# Reshaping an antibody Fv against a MerR-type helix-turn-helix protein

An arginine on a strand of the target meets two aspartates and a serine from the starting antibody's VL domain. It marks one part of a site that also spans helices and loops of the HTH merR-type domain-containing protein from Acrocarpospora pleiomorpha.

Target sequence: MSGAAEVVGWTIEEAAALLDPPMTAEEIRALVLVFALHPTGHRRGGRGRPAPTYDQAELLRAHAAAVTIRAGHPLVPAPRIDPIS

Starting Fv: VH: EVQLVESGAEVKKPGASVKVSCKASGYILRKSVVHWVRQAPGQRLEWMGWIIPHDGKTKYSQKFQDRVTITRDTSASTAYMELSSLRSEDTAIYYCARLLGINSLLPSSSNVKLKMYWGQGTLVTVSS VL: QSALTQPASVSGSPGQSITISCTGTSSDVGDLDSVSWFQQHPGKAPKLMLYDVSVRASGVSSRFSGSKSGNTASLTISGLQAEDEADYYCSSGSIIDLGVFGGGTKLTVL

The two are predicted to dock like this:
């Protein structure tokens, strides 16, 4: 890490394996589109084309929001801990 | 507080099979990846495969795919690794290792770094 | 398919920094895009120290850091302590697919 906080990136396949509550890779791909998440890098998830990675914090927020909406709970307004955007 | 306890040491003859268990205790998230890794005496670690206990999906190392079967019993919080057609070269310590998922609904989940928990290892000795 | 090459041993004195290398032999030079590092004390299970080249696992001291240059990944331990004496293994896999392990490096602390 270049002296700043570490950026943790996840592929869609990794997120599908590790995020709880469970979502399929297809559902997570939809989250990326709906929340307009941008790749932070790439990873070879095995042989073949490199897979894009997405910021852990952004994926977790998108996932939590989607799970909360699916359960019928109102979203708590996010504290604007602005992502450093 | 996550603790993984593996079954006891085993002595097997060539051609037999062995099934090692790995039971999790303590607070455990539903989503995780359970790896099986072995280490022959004085040798490097070798990854054998993984299972996702929630849905039973598996992936196997190409070296072991024809002889290894990884399963789980979610009601007992236990994963199993079975290795068939044993040879003397299969003498090793067999470890389970659990990579826990991240619950996005918990506070501060966006800052969580991953942690891997390991069983104590199971010595399997294959000798004639 | 590619082997990962580590030095057989490295040594250092308490308080020094040391570096352990891990070199891929793949034709994809510079493409070690996921590297994990494991520490193993004698008779104990391994412990995940770093993943994704440079991300410290939960609870791992900031004295441990990782980097990559070309086809070589490096584990650096600063402020060397006696308890750092162990075997260290790199792995070419991602956080969910561990891949191939290197042959291991024995770290000796004077």
């Amino acid at each position: 890490m270049s002296g700043a906080a570490e950026v943790v990136g996840w592929t869609i396949e990794e997120a599908a394996a590790l995020l709880d509550p469970p979502m399929t890779a297809e559902e997570i791909r939809a989250l990326v589109l709906v929340f307009a998440l941008h790749p932070t890098g790439h990873r070879r998830g095995g042989r073949g084309r490199p897979a894009p990675t997405y910021d852990q914090a952004e994926l977790l927020r998108a996932h939590a929001a989607a799970v909360t909406i699916r359960a019928g709970h109102p979203l708590v307004p996010a504290p604007r801990i602005d992502p450093i955007s | 507080e996550v603790q993984l306890v593996e079954s006891g040491a085993e002595v097997k003859k060539p051609g037999a099979s062995v099934k090692v268990s790995c039971k999790a205790s303590g607070y455990i998230l539903r989503k995780s990846v359970v790896h099986w890794v072995r280490q022959a005496p004085g040798q490097r670690l070798e990854w054998m495969g993984w299972i996702i206990p929630h849905d039973g999906k598996t992936k196997y190392s190409q070296k072991f795919q024809d002889r290894v079967t990884i399963t789980r019993d979610t009601s007992a919080s236990t994963a199993y690794m079975e290795l068939s057609s044993l040879r003397s070269e299969d003498t090793a310590i067999y470890y389970c290792a659990r990579l826990l998922g991240i619950n996005s609904l918990l506070p501060s989940s966006s800052n969580v770094k991953l942690k891997m928990y390991w069983g104590q290892g199971t010595l399997v000795t294959v000798s004639s | 398919q590619s082997a990962l090459t580590q030095p057989a041993s490295v040594s250092g004195s308490p308080g020094q920094s040391i570096t352990i290398s891990c070199t891929g032999t793949s034709s994809d030079v510079g493409d070690l895009d996921s590297v994990s590092w494991f520490q193993q004390h004698p008779g104990k299970a391994p412990k995940l120290m770093l993943y994704d080249v440079s991300v410290r696992a939960s609870g791992v001291s900031s004295r441990f850091s990782g980097s990559k240059s070309g086809n070589t990944a490096s584990l650096t331990i600063s402020g060397l302590q006696a308890e750092d004496e162990a075997d260290y293994y790199c792995s070419s896999g991602s956080i969910i697919d561990l891949g191939v392990f290197g042959g291991g490096t024995k770290l000796t602390v004077l």

Every structure and binding outcome here is a prediction, with no affinity measurement behind it. Numbering is sequential along each chain; antibody residues are marked VH or VL, and unmarked residues belong to the target.

At the start, VL Asp52 forms a salt bridge with that arginine, Arg43, while VL Ile96 lies against Glu14, Ala17 and Leu18. In CDR-H3, VH Ile102 and VH Ser104 hydrogen-bond with the target's backbone, and VH Leu105 covers Pro21, Ala64 and Val67. Each round alters the working design, the best so far, and is judged against it.

## Round 1: lysine in place of VH Gly101, glutamate in place of VL Gly30

This pair of substitutions is computed to be favorable and enters the working design. In CDR-H3, the glycine only grazes Leu18, whereas lysine lies along Leu18, Leu19 and Asp20 in a shifted pose. Its long hydrocarbon stem and positive tip plausibly suit this partly nonpolar, partly acidic stretch. VL position 30, in CDR-L1, makes no lasting contact either way, though its contribution cannot be separated.

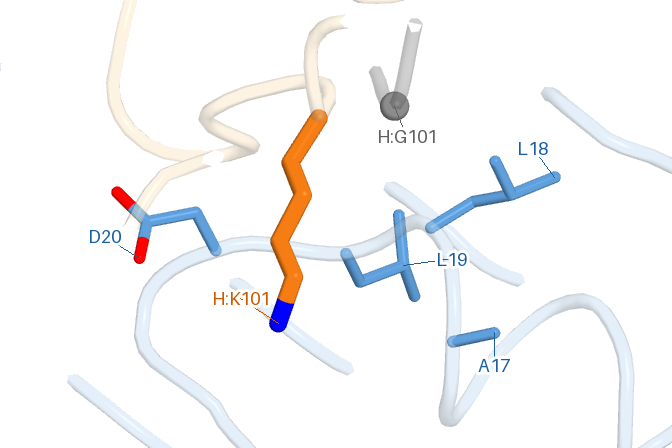
Lysine in place of VH Gly101 beside Leu18, Leu19 and Asp20, with the old residue gray, the new orange and the target blue. Dashes in these pictures mark polar contacts in a single prediction; a bond that most other predictions lack is treated as absent in the text.

## Round 2: alanine in place of VH Leu105, leucine in place of VL Asp33

The result is computed to be strongly unfavorable, and both substitutions are dropped. No reliable pose emerges, so only the old contacts offer clues. Alanine probably cannot cover Pro21, Ala64 and Val67 as leucine does, while the CDR-L1 change removes a negative charge beside Arg43 and Arg44. Either loss could be responsible.

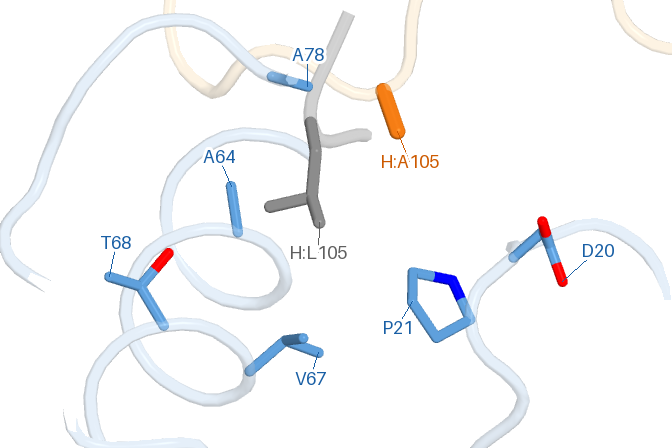
Alanine in place of VH Leu105, overlaid on the earlier pose near Pro21, Ala64 and Val67.

## Round 3: tryptophan in place of VL Asp52, lysine in place of VL Ile96

These substitutions are computed to be highly unfavorable and are discarded. Again the complex cannot be modelled with confidence. Tryptophan removes the CDR-L2 salt bridge to Arg43 and may crowd it. In CDR-L3, lysine may fit poorly where isoleucine covers Ala17 and Leu18, despite the neighboring Glu13 and Glu14.

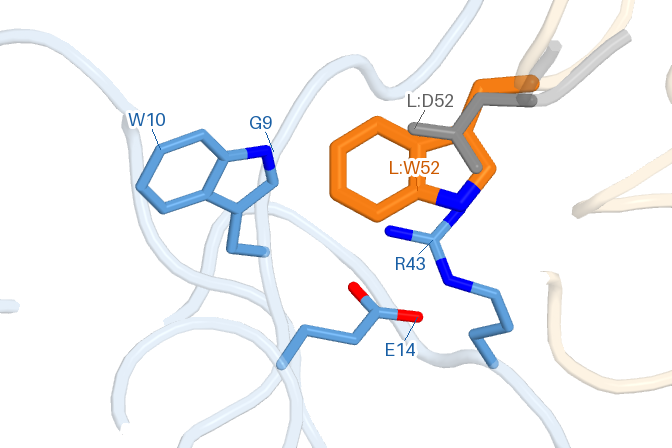
Tryptophan in place of VL Asp52, superimposed on the earlier pose near Trp10, Glu14 and Arg43.

## Round 4: proline in place of VH Leu100, arginine in place of VH Asn111

This CDR-H3 pair is computed to be favorable and is carried forward. Neither original residue holds a steady contact. The pose shifts, and arginine reaches far enough to rest on Val8 and form a salt bridge with Asp55. Proline stays off the target but might help by restricting the loop's shape.

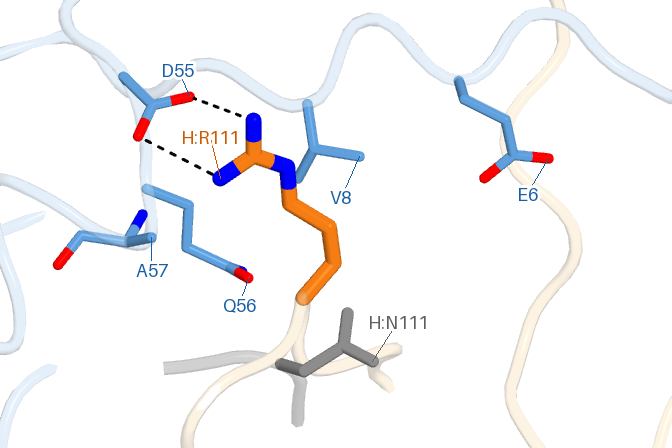
Arginine in place of VH Asn111, with Val8, Asp55 and Gln56.

## Round 5: threonine in place of VH Asn103, proline in place of VL Asp52, leucine in place of VL Ile96

Together these are computed to be unfavorable, so none is kept. Proline touches Arg43 but cannot pair with its charge, leucine loses Leu18, and threonine in CDR-H3 only brushes Asp20. In the shifted pose, VL Tyr51 gains hydrogen bonds to Glu14 and Arg43, apparently too little to compensate.

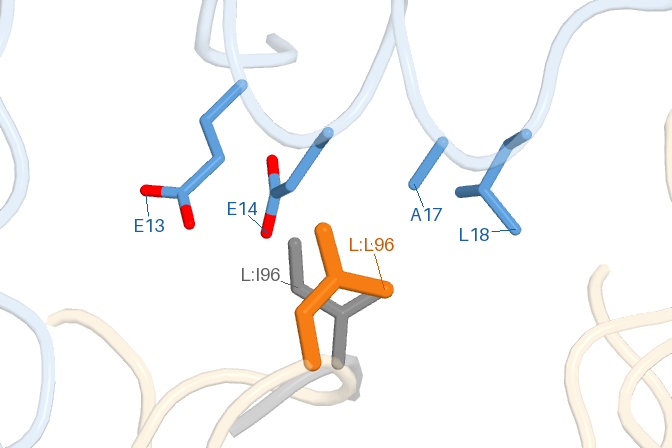
Leucine in place of VL Ile96, beside Glu14, Ala17 and Leu18.

## Round 6: glycine in place of VL Ser94, leucine in place of VL Ile96, glutamate in place of VL Asp97

This CDR-L3 set is computed to be neutral, and the working design stands. Glycine gives up faint contacts with Glu14 and Arg43, and leucine again misses Leu18, while the longer glutamate settles against Gly45. Small losses and gains may cancel, which suggests that leucine alone does not explain round 5.

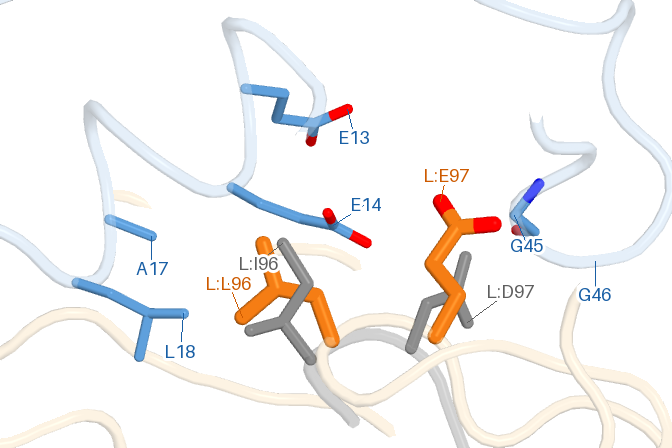
Leucine in place of VL Ile96 and glutamate in place of VL Asp97, near Ala17, Leu18 and Gly45.

## Round 7: glutamine in place of VH Ile28, leucine in place of VL Asp52, phenylalanine in place of VL Ser94

The combination is computed to make little difference and is not adopted. Leucine keeps contact with Arg43 without a salt bridge, so that bridge appears dispensable here. As the pose moves, VL Ser34 leaves Arg43 and VL Ile96 leaves Ala17 and Leu18, but VL Ile95 picks up Glu14 and Leu18, perhaps compensating. Neither the CDR-H1 glutamine nor the phenylalanine engages the target.

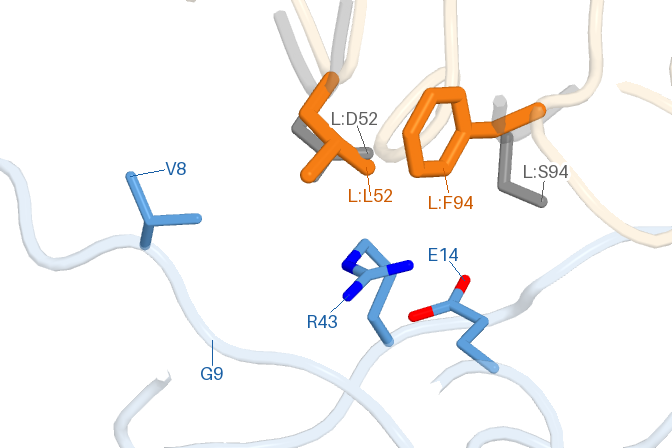
Leucine in place of VL Asp52 and phenylalanine in place of VL Ser94, with Glu14 and Arg43.

## Round 8: histidine in place of VH Tyr27, arginine in place of VH Lys59, valine in place of VH Ile102

These substitutions are computed to be favorable, and all three join the working design. In CDR-H2, arginine adds a salt bridge to Glu13, though it also approaches the positive Arg47. Valine preserves the Trp10 contact and the backbone hydrogen bonds to Leu18 and Asp20. VH position 27, in CDR-H1, stays off the target, and VH Lys31 loses a salt bridge to Asp20. The new bridge may help, but its effect is not isolated.

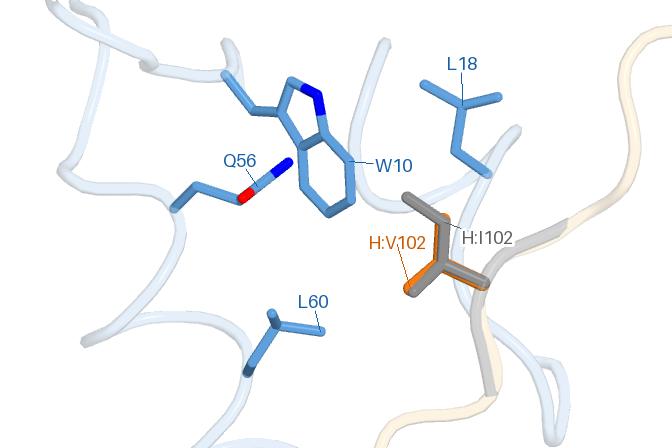
Valine in place of VH Ile102, among Trp10, Leu18 and Leu60.

## Round 9: isoleucine in place of VH Lys101, glutamate in place of VH Leu105, glutamine in place of VL Asp52

This variant is computed to be strongly unfavorable and is set aside. Glutamate loses Pro21 and scarcely reaches Ala64 and Val67; a charge on this nonpolar patch is a likely cause. Isoleucine still meets Leu18 and Asp20, without lysine's charge. Glutamine trades the Arg43 salt bridge for a hydrogen bond to the Gly9 backbone.

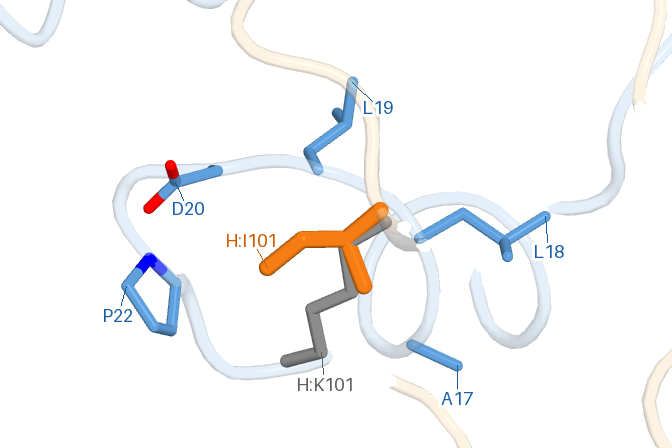
Isoleucine in place of VH Lys101, next to Leu18 and Asp20.

## Round 10: lysine in place of VH Arg59, alanine in place of VL Ser34

The pair is computed to be neutral and is not retained. Lysine now bridges to Glu13 too, so arginine itself may not explain the gain in round 8. In CDR-L1, alanine rests against Arg43 as serine does, suggesting that the hydroxyl adds little.

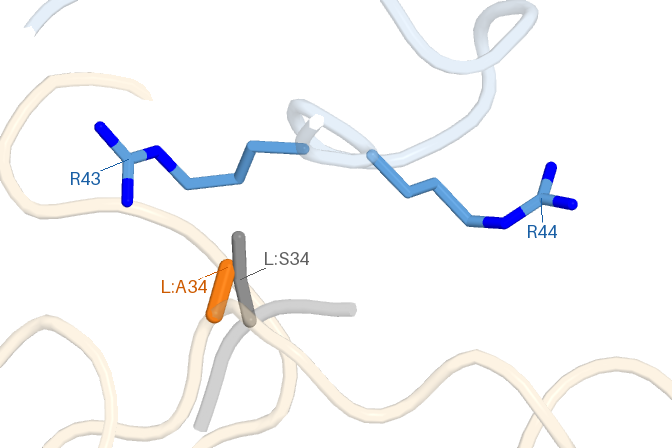
Alanine in place of VL Ser34, beside Arg43 and Arg44.

## Round 11: tryptophan in place of VH Val102, lysine in place of VH Asn103, glutamine in place of VL Ser34

These larger side chains are computed to be very unfavorable, and none is kept. Tryptophan retains the backbone hydrogen bonds but meets Leu60 instead of Trp10, which VH Val112 now touches. Lysine leans on Asp20. Glutamine hydrogen-bonds to Arg43, while VL Asp33 and VL Asp52 lose their packing there. The added bulk may disturb the fit in both regions.

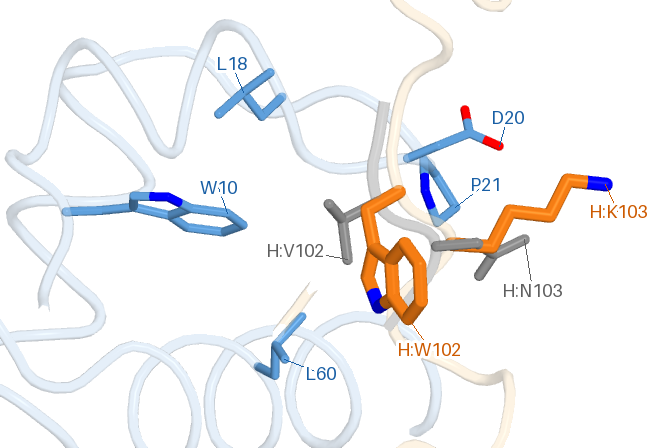
Tryptophan in place of VH Val102 and lysine in place of VH Asn103, near Trp10, Asp20 and Leu60.

## Round 12: lysine in place of VH Arg59, serine in place of VH Arg111

The effect is computed to be negligible, leaving the working design as it is. The Glu13 salt bridge and the Val8 packing both fade to glancing contacts, while VH Val102 gains Leu60. Neither arginine seems essential at this stage.

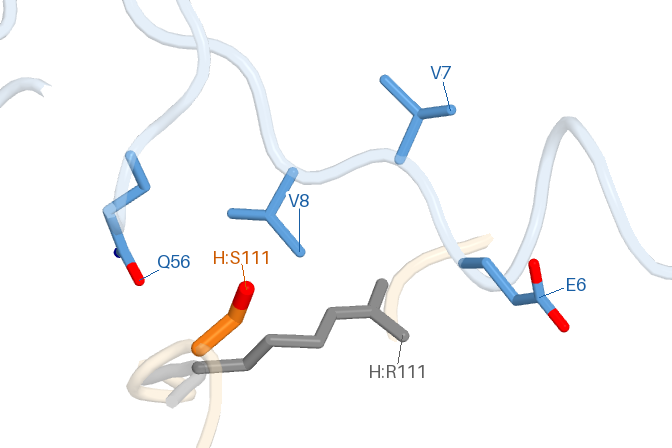
Serine in place of VH Arg111, with Val8 and Gln56.

## Round 13: asparagine in place of VH Lys101, valine in place of VL Ile96

Shortening these two side chains is computed to be unfavorable, and the variant is dropped. Asparagine keeps Leu18 and hydrogen-bonds to the Ala17 backbone but loses Asp20, and valine loses Glu13. VH Ser104 also gives up its hydrogen bond to the Ala64 backbone. These losses seem to outweigh new links from VH Lys31 to Asp20 and VL Ser94 to Glu14.

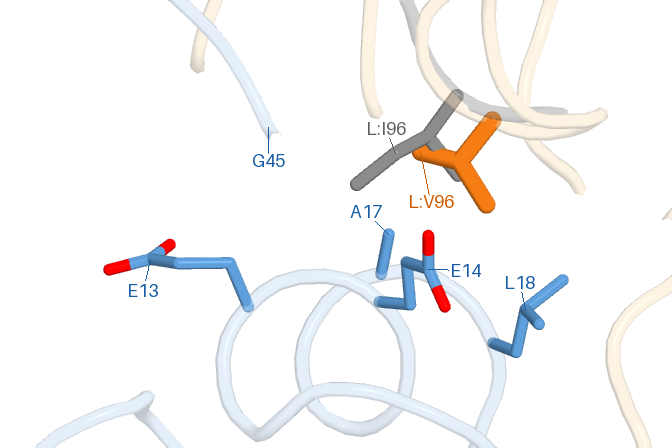
Valine in place of VL Ile96, alongside Glu13, Glu14, Ala17 and Leu18.

## Round 14: lysine in place of VH Arg59, glycine in place of VH Lys101, histidine in place of VH Asn103

This set is computed to be unfavorable and goes no further. Glycine gives up the packing along Leu18 and Asp20, a plausible cause given round 1. The Glu13 bridge also disappears, a loss tolerated in round 12, and VL Asp52 no longer packs against Arg43. Histidine's contacts with Asp20 and Pro21, and new ones from VH Lys31, apparently fall short of compensating.

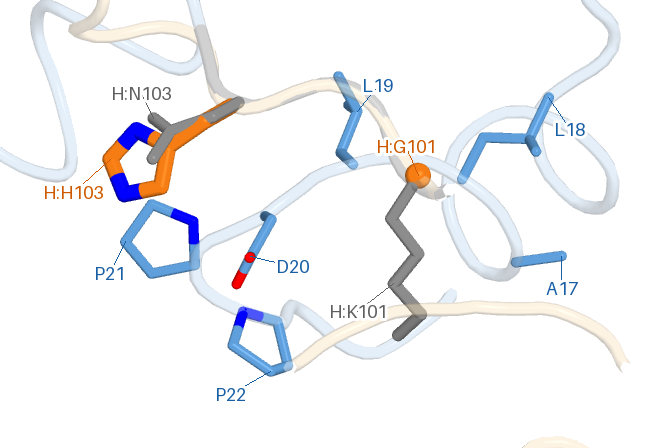
Glycine in place of VH Lys101 and histidine in place of VH Asn103, near Leu18, Asp20 and Pro21.

## Round 15: glycine in place of VH Lys31, serine in place of VL Asp97

Together they are computed to be unfavorable and are left behind. The contacts do not explain why: CDR-H1 loses only a faint touch on Asp20, and serine gains a hydrogen bond to the Gly45 backbone. Glycine might loosen its loop.

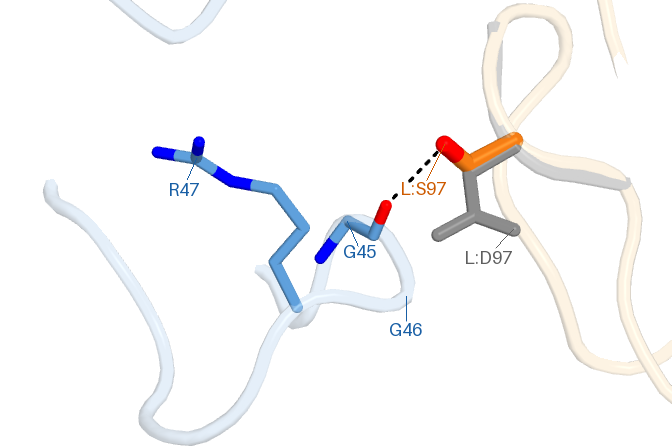
Serine in place of VL Asp97, by Gly45, Gly46 and Arg47.

## Round 16: tyrosine in place of VH Asn103, leucine in place of VL Ser54

The variant is computed to be about equal to the working design, which stays. Tyrosine lies more fully against Asp20 and Pro21, but VH Ser104 loses its hydrogen bond to Ala64, possibly offsetting that gain. In CDR-L2, leucine simply takes over serine's contact with Ala5.

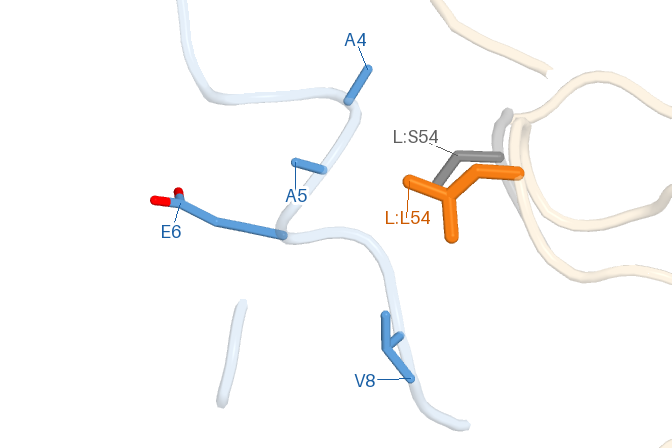
Leucine in place of VL Ser54, near Ala5 and Glu6.

## Round 17: threonine in place of VH Arg111, leucine in place of VL Ile95

These substitutions are computed to be neutral and are not carried forward. Threonine maintains the Val8 contact, again suggesting that a positive charge is unnecessary there. Leucine in CDR-L3 loses only a marginal contact with Leu18, while VH Lys101 gains Leu19.

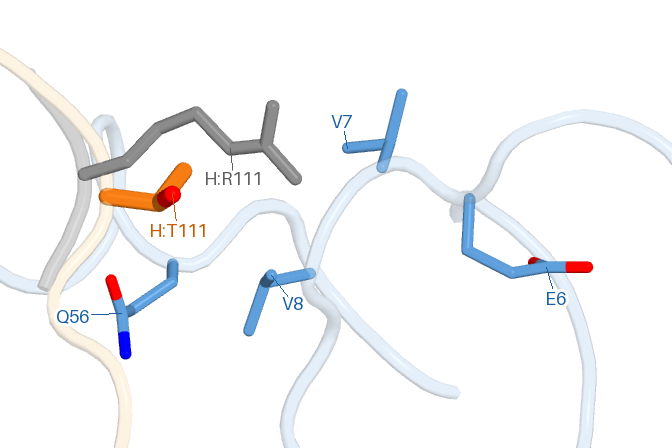
Threonine in place of VH Arg111, beside Val8 and Gln56.

## Round 18: threonine in place of VL Ser94, valine in place of VL Ile95

This conservative pair is computed to change little, so the working design holds. Threonine reaches Arg43, valine skims Leu18 as isoleucine does, and VL Asp33 adds packing against Arg44. Extra contact need not improve predicted binding.

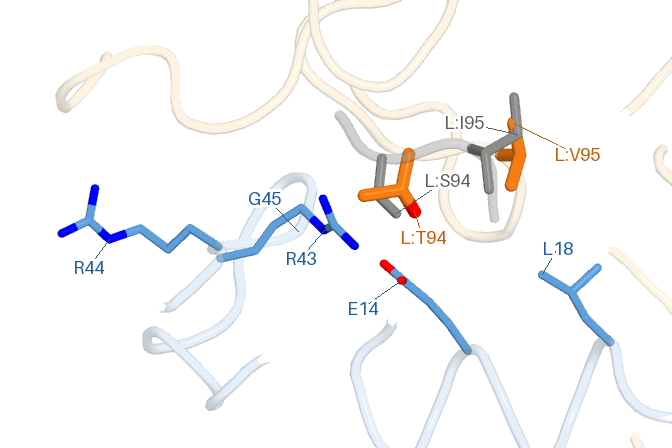
Threonine in place of VL Ser94 and valine in place of VL Ile95, with Leu18, Arg43 and Arg44.

## The resulting design

The best design overall comes from round 8. It carries VH His27, VH Arg59, VH Pro100, VH Lys101, VH Val102, VH Arg111 and VL Glu30. It is computed to be far more favorable than the start, with a confidently modelled interface.

Final Fv: VH: EVQLVESGAEVKKPGASVKVSCKASGHILRKSVVHWVRQAPGQRLEWMGWIIPHDGKTRYSQKFQDRVTITRDTSASTAYMELSSLRSEDTAIYYCARLPKVNSLLPSSSRVKLKMYWGQGTLVTVSS VL: QSALTQPASVSGSPGQSITISCTGTSSDVEDLDSVSWFQQHPGKAPKLMLYDVSVRASGVSSRFSGSKSGNTASLTISGLQAEDEADYYCSSGSIIDLGVFGGGTKLTVL

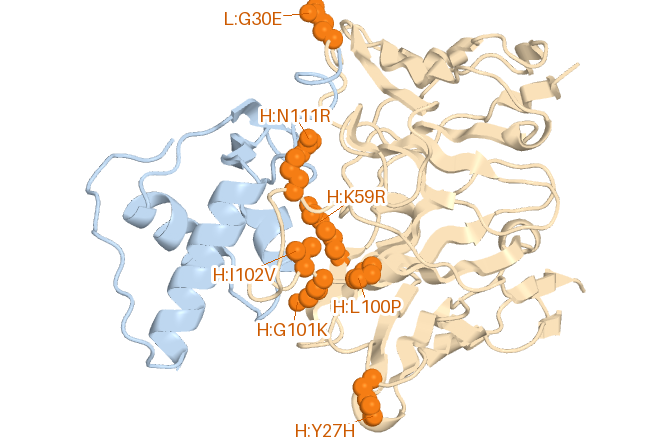
The final complex, with the target pale blue, the binder pale orange and side chains that differ from the start as orange spheres.

## What this target wants from a binder

The predictions favor an interface centered on CDR-H3, although grouped substitutions make each preference an inference. VH position 101 suits a long side chain such as lysine along Leu18 and Asp20. VH position 102 suits valine or isoleucine beside Trp10, with its backbone bonded to the target's. VH position 105 suits leucine over Pro21, Ala64 and Val67. VH Ser104 hydrogen-bonds to Asp20, His63 and Ala64, but no alternative is tested.

Around this core, the predictions favor aspartate at VL position 33 and a small residue at VL position 34 beside Arg43, plus a branched nonpolar residue at VL position 96. VH positions 59 and 111 are more forgiving. At VL position 52, aspartate is the safer choice, though leucine is tolerated in one combination.

The changes to avoid are those in the largest predicted setbacks, especially shrinking or charging VH Leu105, putting a large aromatic ring at VH position 102, and crowding Arg43.